# A minibinder at the surface of an SCP domain

The target was an SCP domain-containing protein from Euechinoidea.

Target sequence: MANLDDFQQAILDAHNKLRSERGVPALAWATDIATTASNWAQNISEKGFLQNSDNQVLGENILMTTEDLDGDHVVLKWLQEENNYDYDNQKWQKGTSRFTQMIWKASTEFGVAKVPLRNKDGFVIVANYRPRGNGNRPGEYQKNVPSRSDDTV

Starting minibinder: MLNEEDKKILKDGSETDKKILLSAIDSGSKESHEQFVESLDPGLFYGVSPAFKKVVEKIYDHFADLFMKGELTDEIQKKLIKEIKKAL

A model of the two together, with the target as the first chain:
């Protein structure tokens, strides 16, 4: 099967813990997606600035940081964006995209790479998701980003 | 969207900072309006000078506001991109 390193396993597990808490099916690891993420992370490391890839079929979360973050900490950083998300008006909202992609119900596969920056201290992390989340057609956020209503004790 | 101080900051930006903004605009303009707005997220402008990044943030906020209001059309997006490129 797949050979995840400790970072990859931790970030996948943290995603799936979060998704389980929201009643959303787990993401499955996909080695081809992880390779795509690694290639893009290497590109960023070489050029020294972030840019979203132009991959139109994969969702994408990117983080550049001076800290050597473990995988669960990366998820916690992206989860902070939930603070900006208004569940009473579910649609695309500024500053929420990293959070909504992580729990996007229709996304089923995941891959990630963490790459040291070539010419300075720090790391770049690229996570990709298939199918791509965060589509803003009517009803998509409502369907894919579960409400935190009172359905749990 | 941009006042005269903002335009001066863009004009006086480093070649690298200008390239980063232009790359984001060119790549994002091939996408949906939502993805275009996301290409300008200030979090993607790591290592850009603080003054330049502040102007990028203003640009992002303006596009995001238009998009959230349902007012971001292809025509408006192209017009605003032209204004940004003219300031660089």
């Amino acid at each position: 099967m797949a050979n995840l390193d400790d970072f990859q396993q931790a970030i996948l597990d943290a995603h799936n813990k979060l998704r389980s808490e929201r009643g959303v099916p787990a993401l499955a690891w996909a080695t081809d997606i992880a390779t795509t993420a690694s290639n893009w992370a290497q590109n960023i490391s070489e050029k020294g600035f972030l840019q979203n890839s132009d991959n139109q079929v994969l969702g994408e979360n990117i983080l550049m940081t001076t800290e050597d973050l473990d995988g669960d900490h990366v998820v916690l950083k992206w989860l902070q964006e939930e603070n900006n998300y208004d569940y009473d008006n579910q649609k695309w909202q500024k500053g929420t995209s990293r959070f909504t992609q992580m729990i996007w119900k229709a996304s089923t596969e995941f891959g990630v790479a963490k790459v040291p920056l070539r010419n300075k201290d720090g790391f770049v992390i690229v996570a990709n998701y298939r199918p791509r989340g965060n589509g803003n057609r009517p009803g998509e956020y409502q369907k894919n980003v579960p409400s935190r209503s009172d359905d749990t004790v | 969207m941009l006042n005269e101080e903002d335009k001066k900051i863009l004009k006086d930006g480093s070649e690298t900072d200008k390239k980063i903004l232009l790359s984001a605009i060119d790549s994002g303009s091939k996408e949906s309006h939502e993805q275009f707005v996301e290409s300008l997220d200030p979090g993607l402008f790591y290592g850009v000078s603080p003054a330049f990044k502040k102007v990028v943030e203003k640009i992002y906020d303006h596009f995001a506001d238009l998009f959230m209001k349902g007012e971001l059309t292809d025509e408006i997006q192209k017009k605003l991109i032209k204004e940004i490129k003219k300031a660089l």

Structures and outcomes alike were computed, with a predicted score rather than an experiment settling each comparison.

## Helix 3 and its neighbours

Let us begin with E38D, in the binder's helix 3. The predicted effect was positive. Glu38 had hydrogen-bonded to the target's Trp92 and Ser97 and rested against Trp92, and Asp38 did all the same things. Elsewhere, binder Glu34 gained contact with target Asn136, while binder Ala64 lost contact with Trp92. Perhaps a carboxylate on a shorter stalk sat more comfortably here. This variant became the reference, the design to beat.

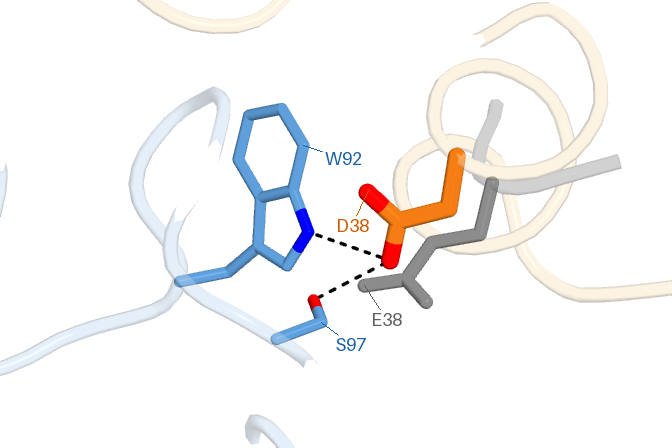
E38D beside target Trp92 and Ser97, with the old side chain in gray, the new one in orange and the target's residues in blue. Here and below, any dashes link polar atoms that lie close in one sampled model; only those that persist from model to model count as bonds in the text.

Now take L44W, in the loop after helix 3. It was predicted to be severely damaging. Leu44 had lain against the target's Leu50, but with tryptophan there, the binder could no longer be placed reliably. The double ring was probably too bulky for the space, and the reference kept its leucine.

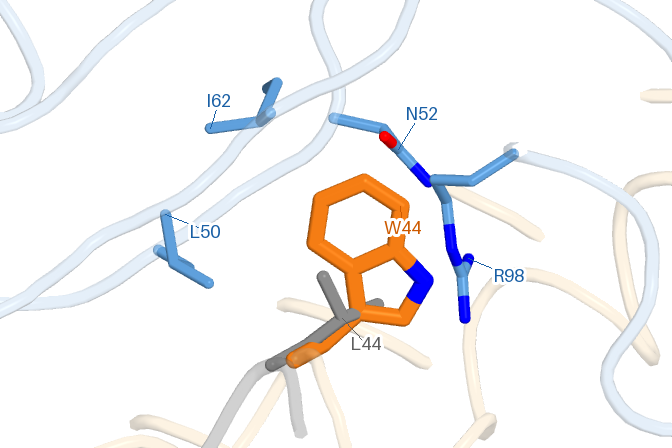
L44W among target Leu50, Asn52, Ile62 and Arg98.

The next variant paired S23H, in helix 2, with Y46V, in the same loop as Leu44. The pair was predicted to be tolerated, with no real gain. His23 kept the serine's hydrogen bond to target Gln51 and also leaned on that residue, while Val46 met target Met64 as the tyrosine had. The backbone of binder Met68 gained a hydrogen bond to target Lys91. Both old jobs were apparently still being done, and neither swap was carried forward.

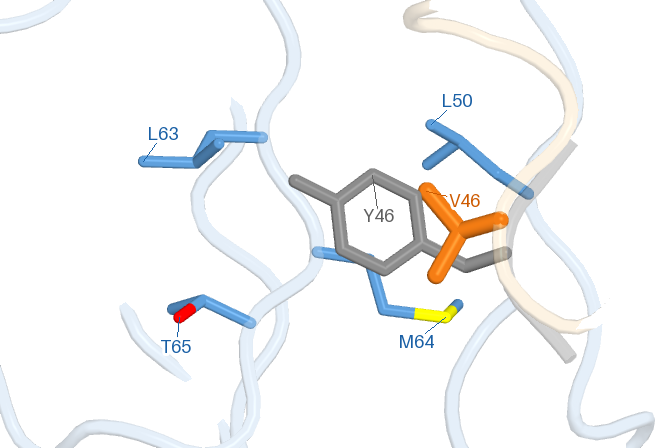
Y46V with target Leu50, Leu63, Met64 and Thr65.

## Helices 4 and 2, facing target Lys94 and Gln51

What about Y60Q, in the binder's helix 4? By the score it was level with the reference, which stayed in place. Glutamine lay against the target's Lys94 just as tyrosine had, and binder Lys30 gained a salt bridge to target Asp54. Lysine offers a long hydrocarbon stem, and covering it did not seem to require an aromatic ring.

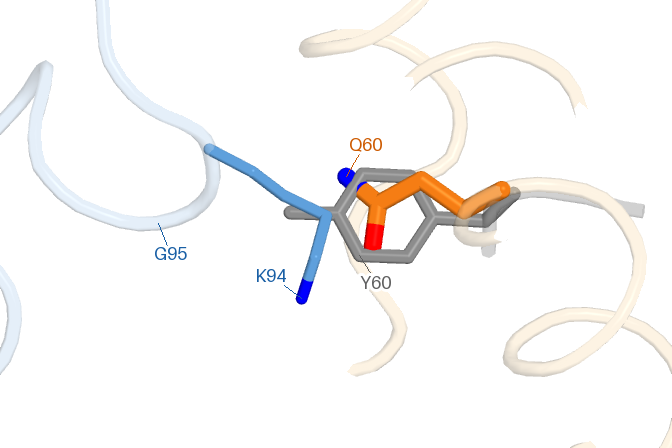
Y60Q next to target Lys94 and Gly95.

At the same position came Y60A, whose predicted effect was negative. Where tyrosine had pressed against target Lys94, alanine hardly reached it. The salt bridge from binder Lys30 appeared again, and binder Val37 and Met68 gained contacts with target Lys94 and Lys91 respectively, but these did not make up the difference. Position 60 seemed to need some length, and Tyr60 stayed.

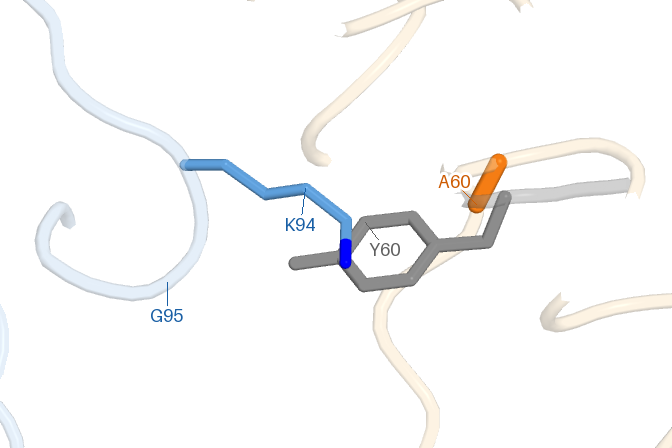
Y60A next to target Lys94 and Gly95.

Then S27Q, in helix 2, was combined with D61E, in helix 4. This variant was inferior by the score and was set aside. Ser27 had made no consistent contact, and Gln27 only grazed the target loop from Gln51 to Asp54. Glu61 preserved the aspartate's salt bridge to target Lys94 and added packing, and binder Tyr46 gained a hydrogen bond to the backbone of target Thr66. These contacts did not explain the loss, and we cannot assign it to either swap.

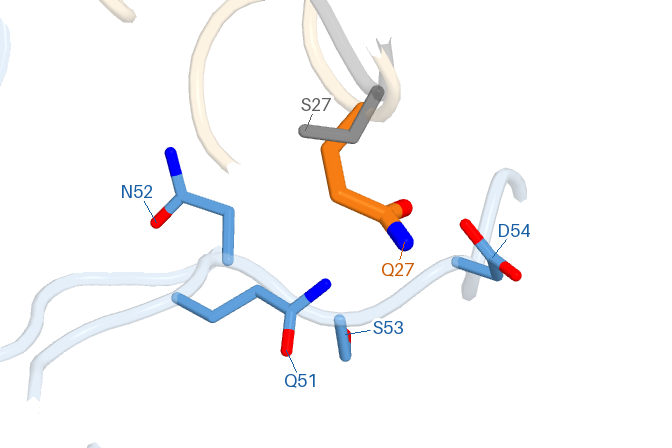
S27Q alongside target Gln51, Asn52, Ser53 and Asp54.

One turn further along helix 4, consider A64M. The predicted effect was strongly negative. The binder's small Ala64 had sat against target Lys94, and the methionine variant gave no dependable model of the complex. My reading is that the helix lay too close to the target to admit a long side chain. Alanine was retained.

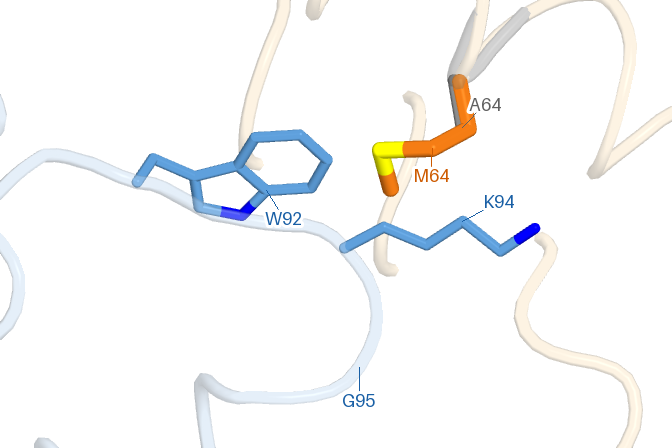
A64M laid onto the earlier design's pose, with target Trp92, Lys94 and Gly95.

Back on helix 2, S23Q was tried alone and was predicted to be damaging. Serine's hydrogen bond to target Gln51 disappeared, and the glutamine settled against target Phe49 instead. Recall that histidine had kept that bond in a tolerated variant. This suggested that the polar link mattered more than the new packing, and Ser23 remained.

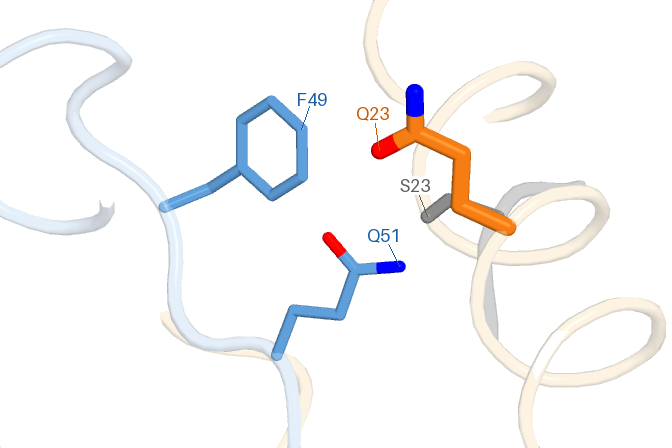
S23Q with target Phe49 and Gln51.

## The patches around target Trp92 and Met64

With E34W, in helix 3, the predicted effect was neutral. Glu34 had touched the target's Trp92 and Asn136, and tryptophan kept both and reached Asn134 as well. Binder Lys19 gained contact with target Phe49, and binder Tyr46 bonded to the backbone of target Thr66, but binder Asp38 lost its hydrogen bond to Trp92. Gains and losses may have cancelled, and the reference was unchanged.

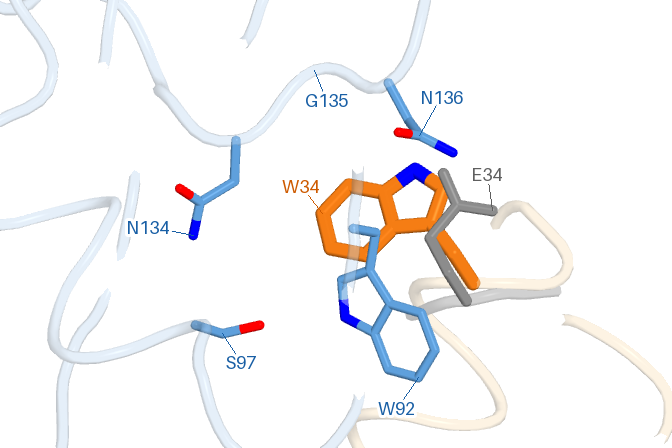
E34W among target Trp92, Ser97, Asn134, Gly135 and Asn136.

Y46V then returned, this time with A64E in helix 4. The variant was far inferior by the score and was dropped. In the reference, binder Tyr46 had met target Met64 and binder Ala64 had met target Lys94; now no trustworthy arrangement emerged. Since Val46 had been tolerated in another pairing, suspicion fell on the long, charged glutamate, although it was never tested alone.

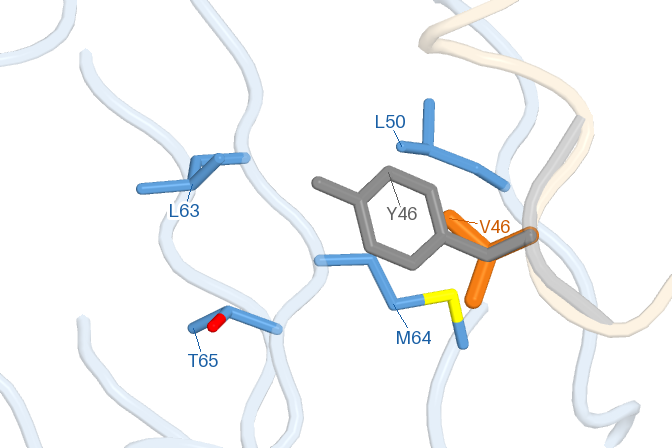
Y46V laid onto the earlier design's pose, with target Leu50, Leu63, Met64 and Thr65.

Two loop swaps, L44F and Y46R, came together next and were predicted to be highly damaging. The original residues had covered the target's Leu50 and Met64, whereas the variant's position on the target was uncertain. Phenylalanine may have crowded the site, as tryptophan seemed to, or arginine's charge may have suited this greasy patch poorly. Neither was kept.

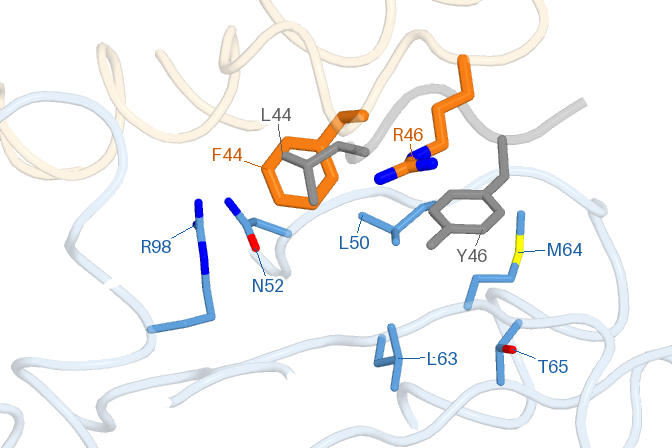
L44F and Y46R with target Leu50, Asn52, Leu63, Met64, Thr65 and Arg98.

## The turn between helices 2 and 3

Now look at E31G, in the binder's short connecting loop. It was far superior by the score and became the reference. Glu31 had hydrogen-bonded to target Gln56, which glycine scarcely touched. The gains appeared along helix 2, where binder Lys19 and Ser23 both met target Phe49 and the Ser23 backbone bonded to target Gln51. Glycine's backbone freedom may have let that helix settle, and removing a negative charge near target Asp54 may also have helped.

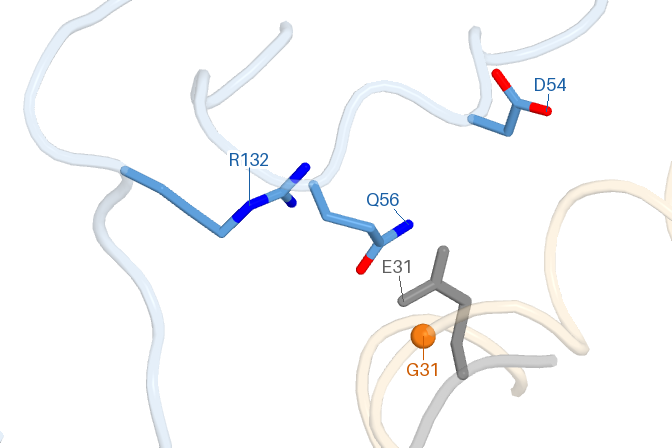
E31G near target Asp54, Gln56 and Arg132.

Next door, at the end of helix 2, K30Y left the score essentially unchanged. Lys30 had both packed against target Asp54 and formed a salt bridge with it, and tyrosine kept only the packing. The charge pair was apparently dispensable, as exposed ones often are. The reference continued with lysine.

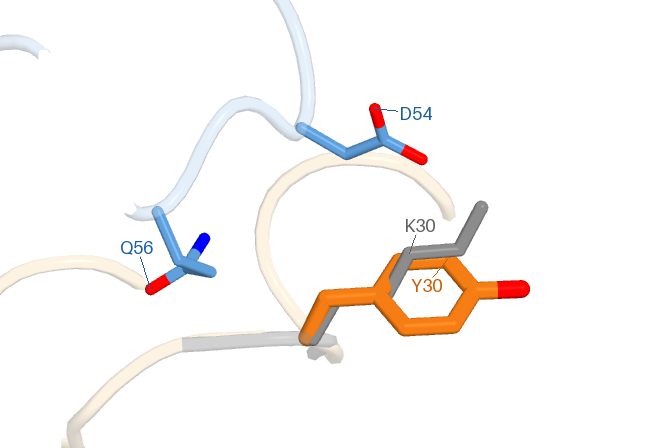
K30Y beside target Asp54 and Gln56.

## The Tyr46 loop and helix 4

Y46V was also paired with F67L, in helix 4. This combination was predicted to be advantageous, and both swaps entered the reference. Val46 maintained the contact with target Met64. Phe67 had touched target Trp92 and Asn136, while Leu67 touched only Trp92. Meanwhile, binder Glu34 traded a hydrogen bond to the backbone of Asn136 for one to its side chain. Smaller hydrophobic residues may have fitted more snugly, but the credit belonged to the pair.

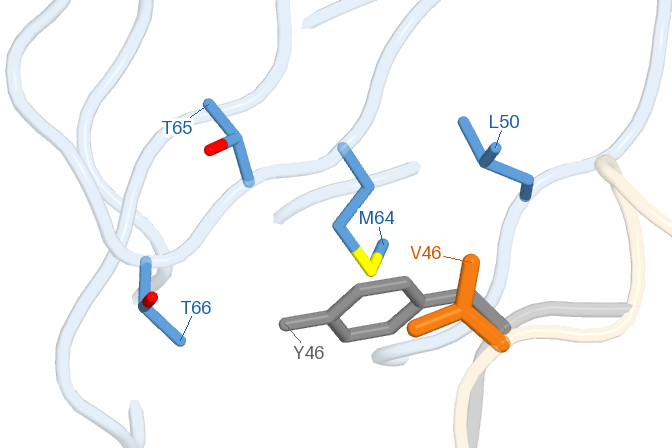
Y46V with target Leu50, Met64, Thr65 and Thr66.

On that background came A64V, in helix 4, with a neutral predicted effect. Valine nestled against target Trp92 and Lys94 as alanine had, though binder Tyr60 lost a hydrogen bond to the backbone of target Gly95. There seemed to be room for a compact branch where methionine had failed. The swap was not adopted.

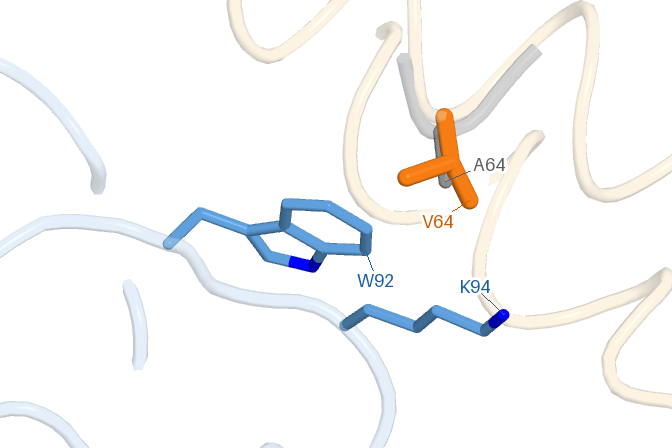
A64V against target Trp92 and Lys94.

## What this target wants from a binder

The best design overall carried E31G, E38D, Y46V and F67L. It was far superior to the start by the score, and its interface was predicted with confidence.

Final minibinder: MLNEEDKKILKDGSETDKKILLSAIDSGSKGSHEQFVDSLDPGLFVGVSPAFKKVVEKIYDHFADLLMKGELTDEIQKKLIKEIKKAL

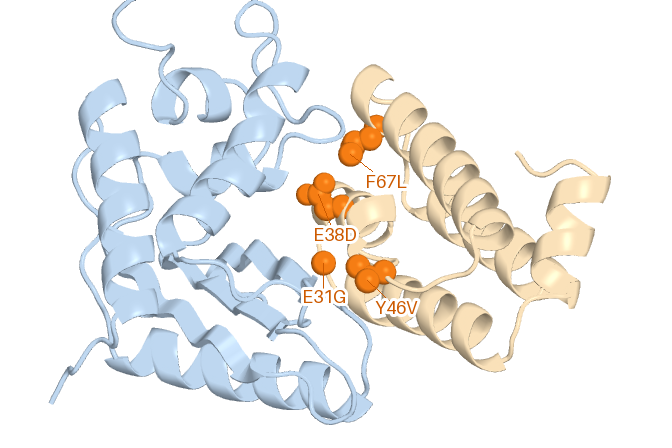
The whole final complex, with the target in pale blue, the binder in pale orange and the side chains that differ from the start as orange spheres.

In that model, the target's Trp92 was the hub, surrounded by binder Glu34, Val37, Asp38, Ala64, Leu67 and Met68. Binder Asp41 and Asp61 formed salt bridges to target Arg98 and Lys94. Binder Leu44 and Val46 covered target Ile62 and Met64, while binder Ile20, Ser23 and Ser27 lined the target's Phe49 and Gln51.

The predictions favored a short acid at binder position 38, glycine at 31, and valine at 46 together with leucine at 67. They also favored a side chain at 60 long enough to reach target Lys94, and a residue at 23 that hydrogen-bonded to target Gln51. Positions 30 and 34 accepted aromatic rings without benefit. Above all, the predictions argued against bulky aromatics at 44 and long side chains at 64, preferring leucine at the first and alanine or valine at the second.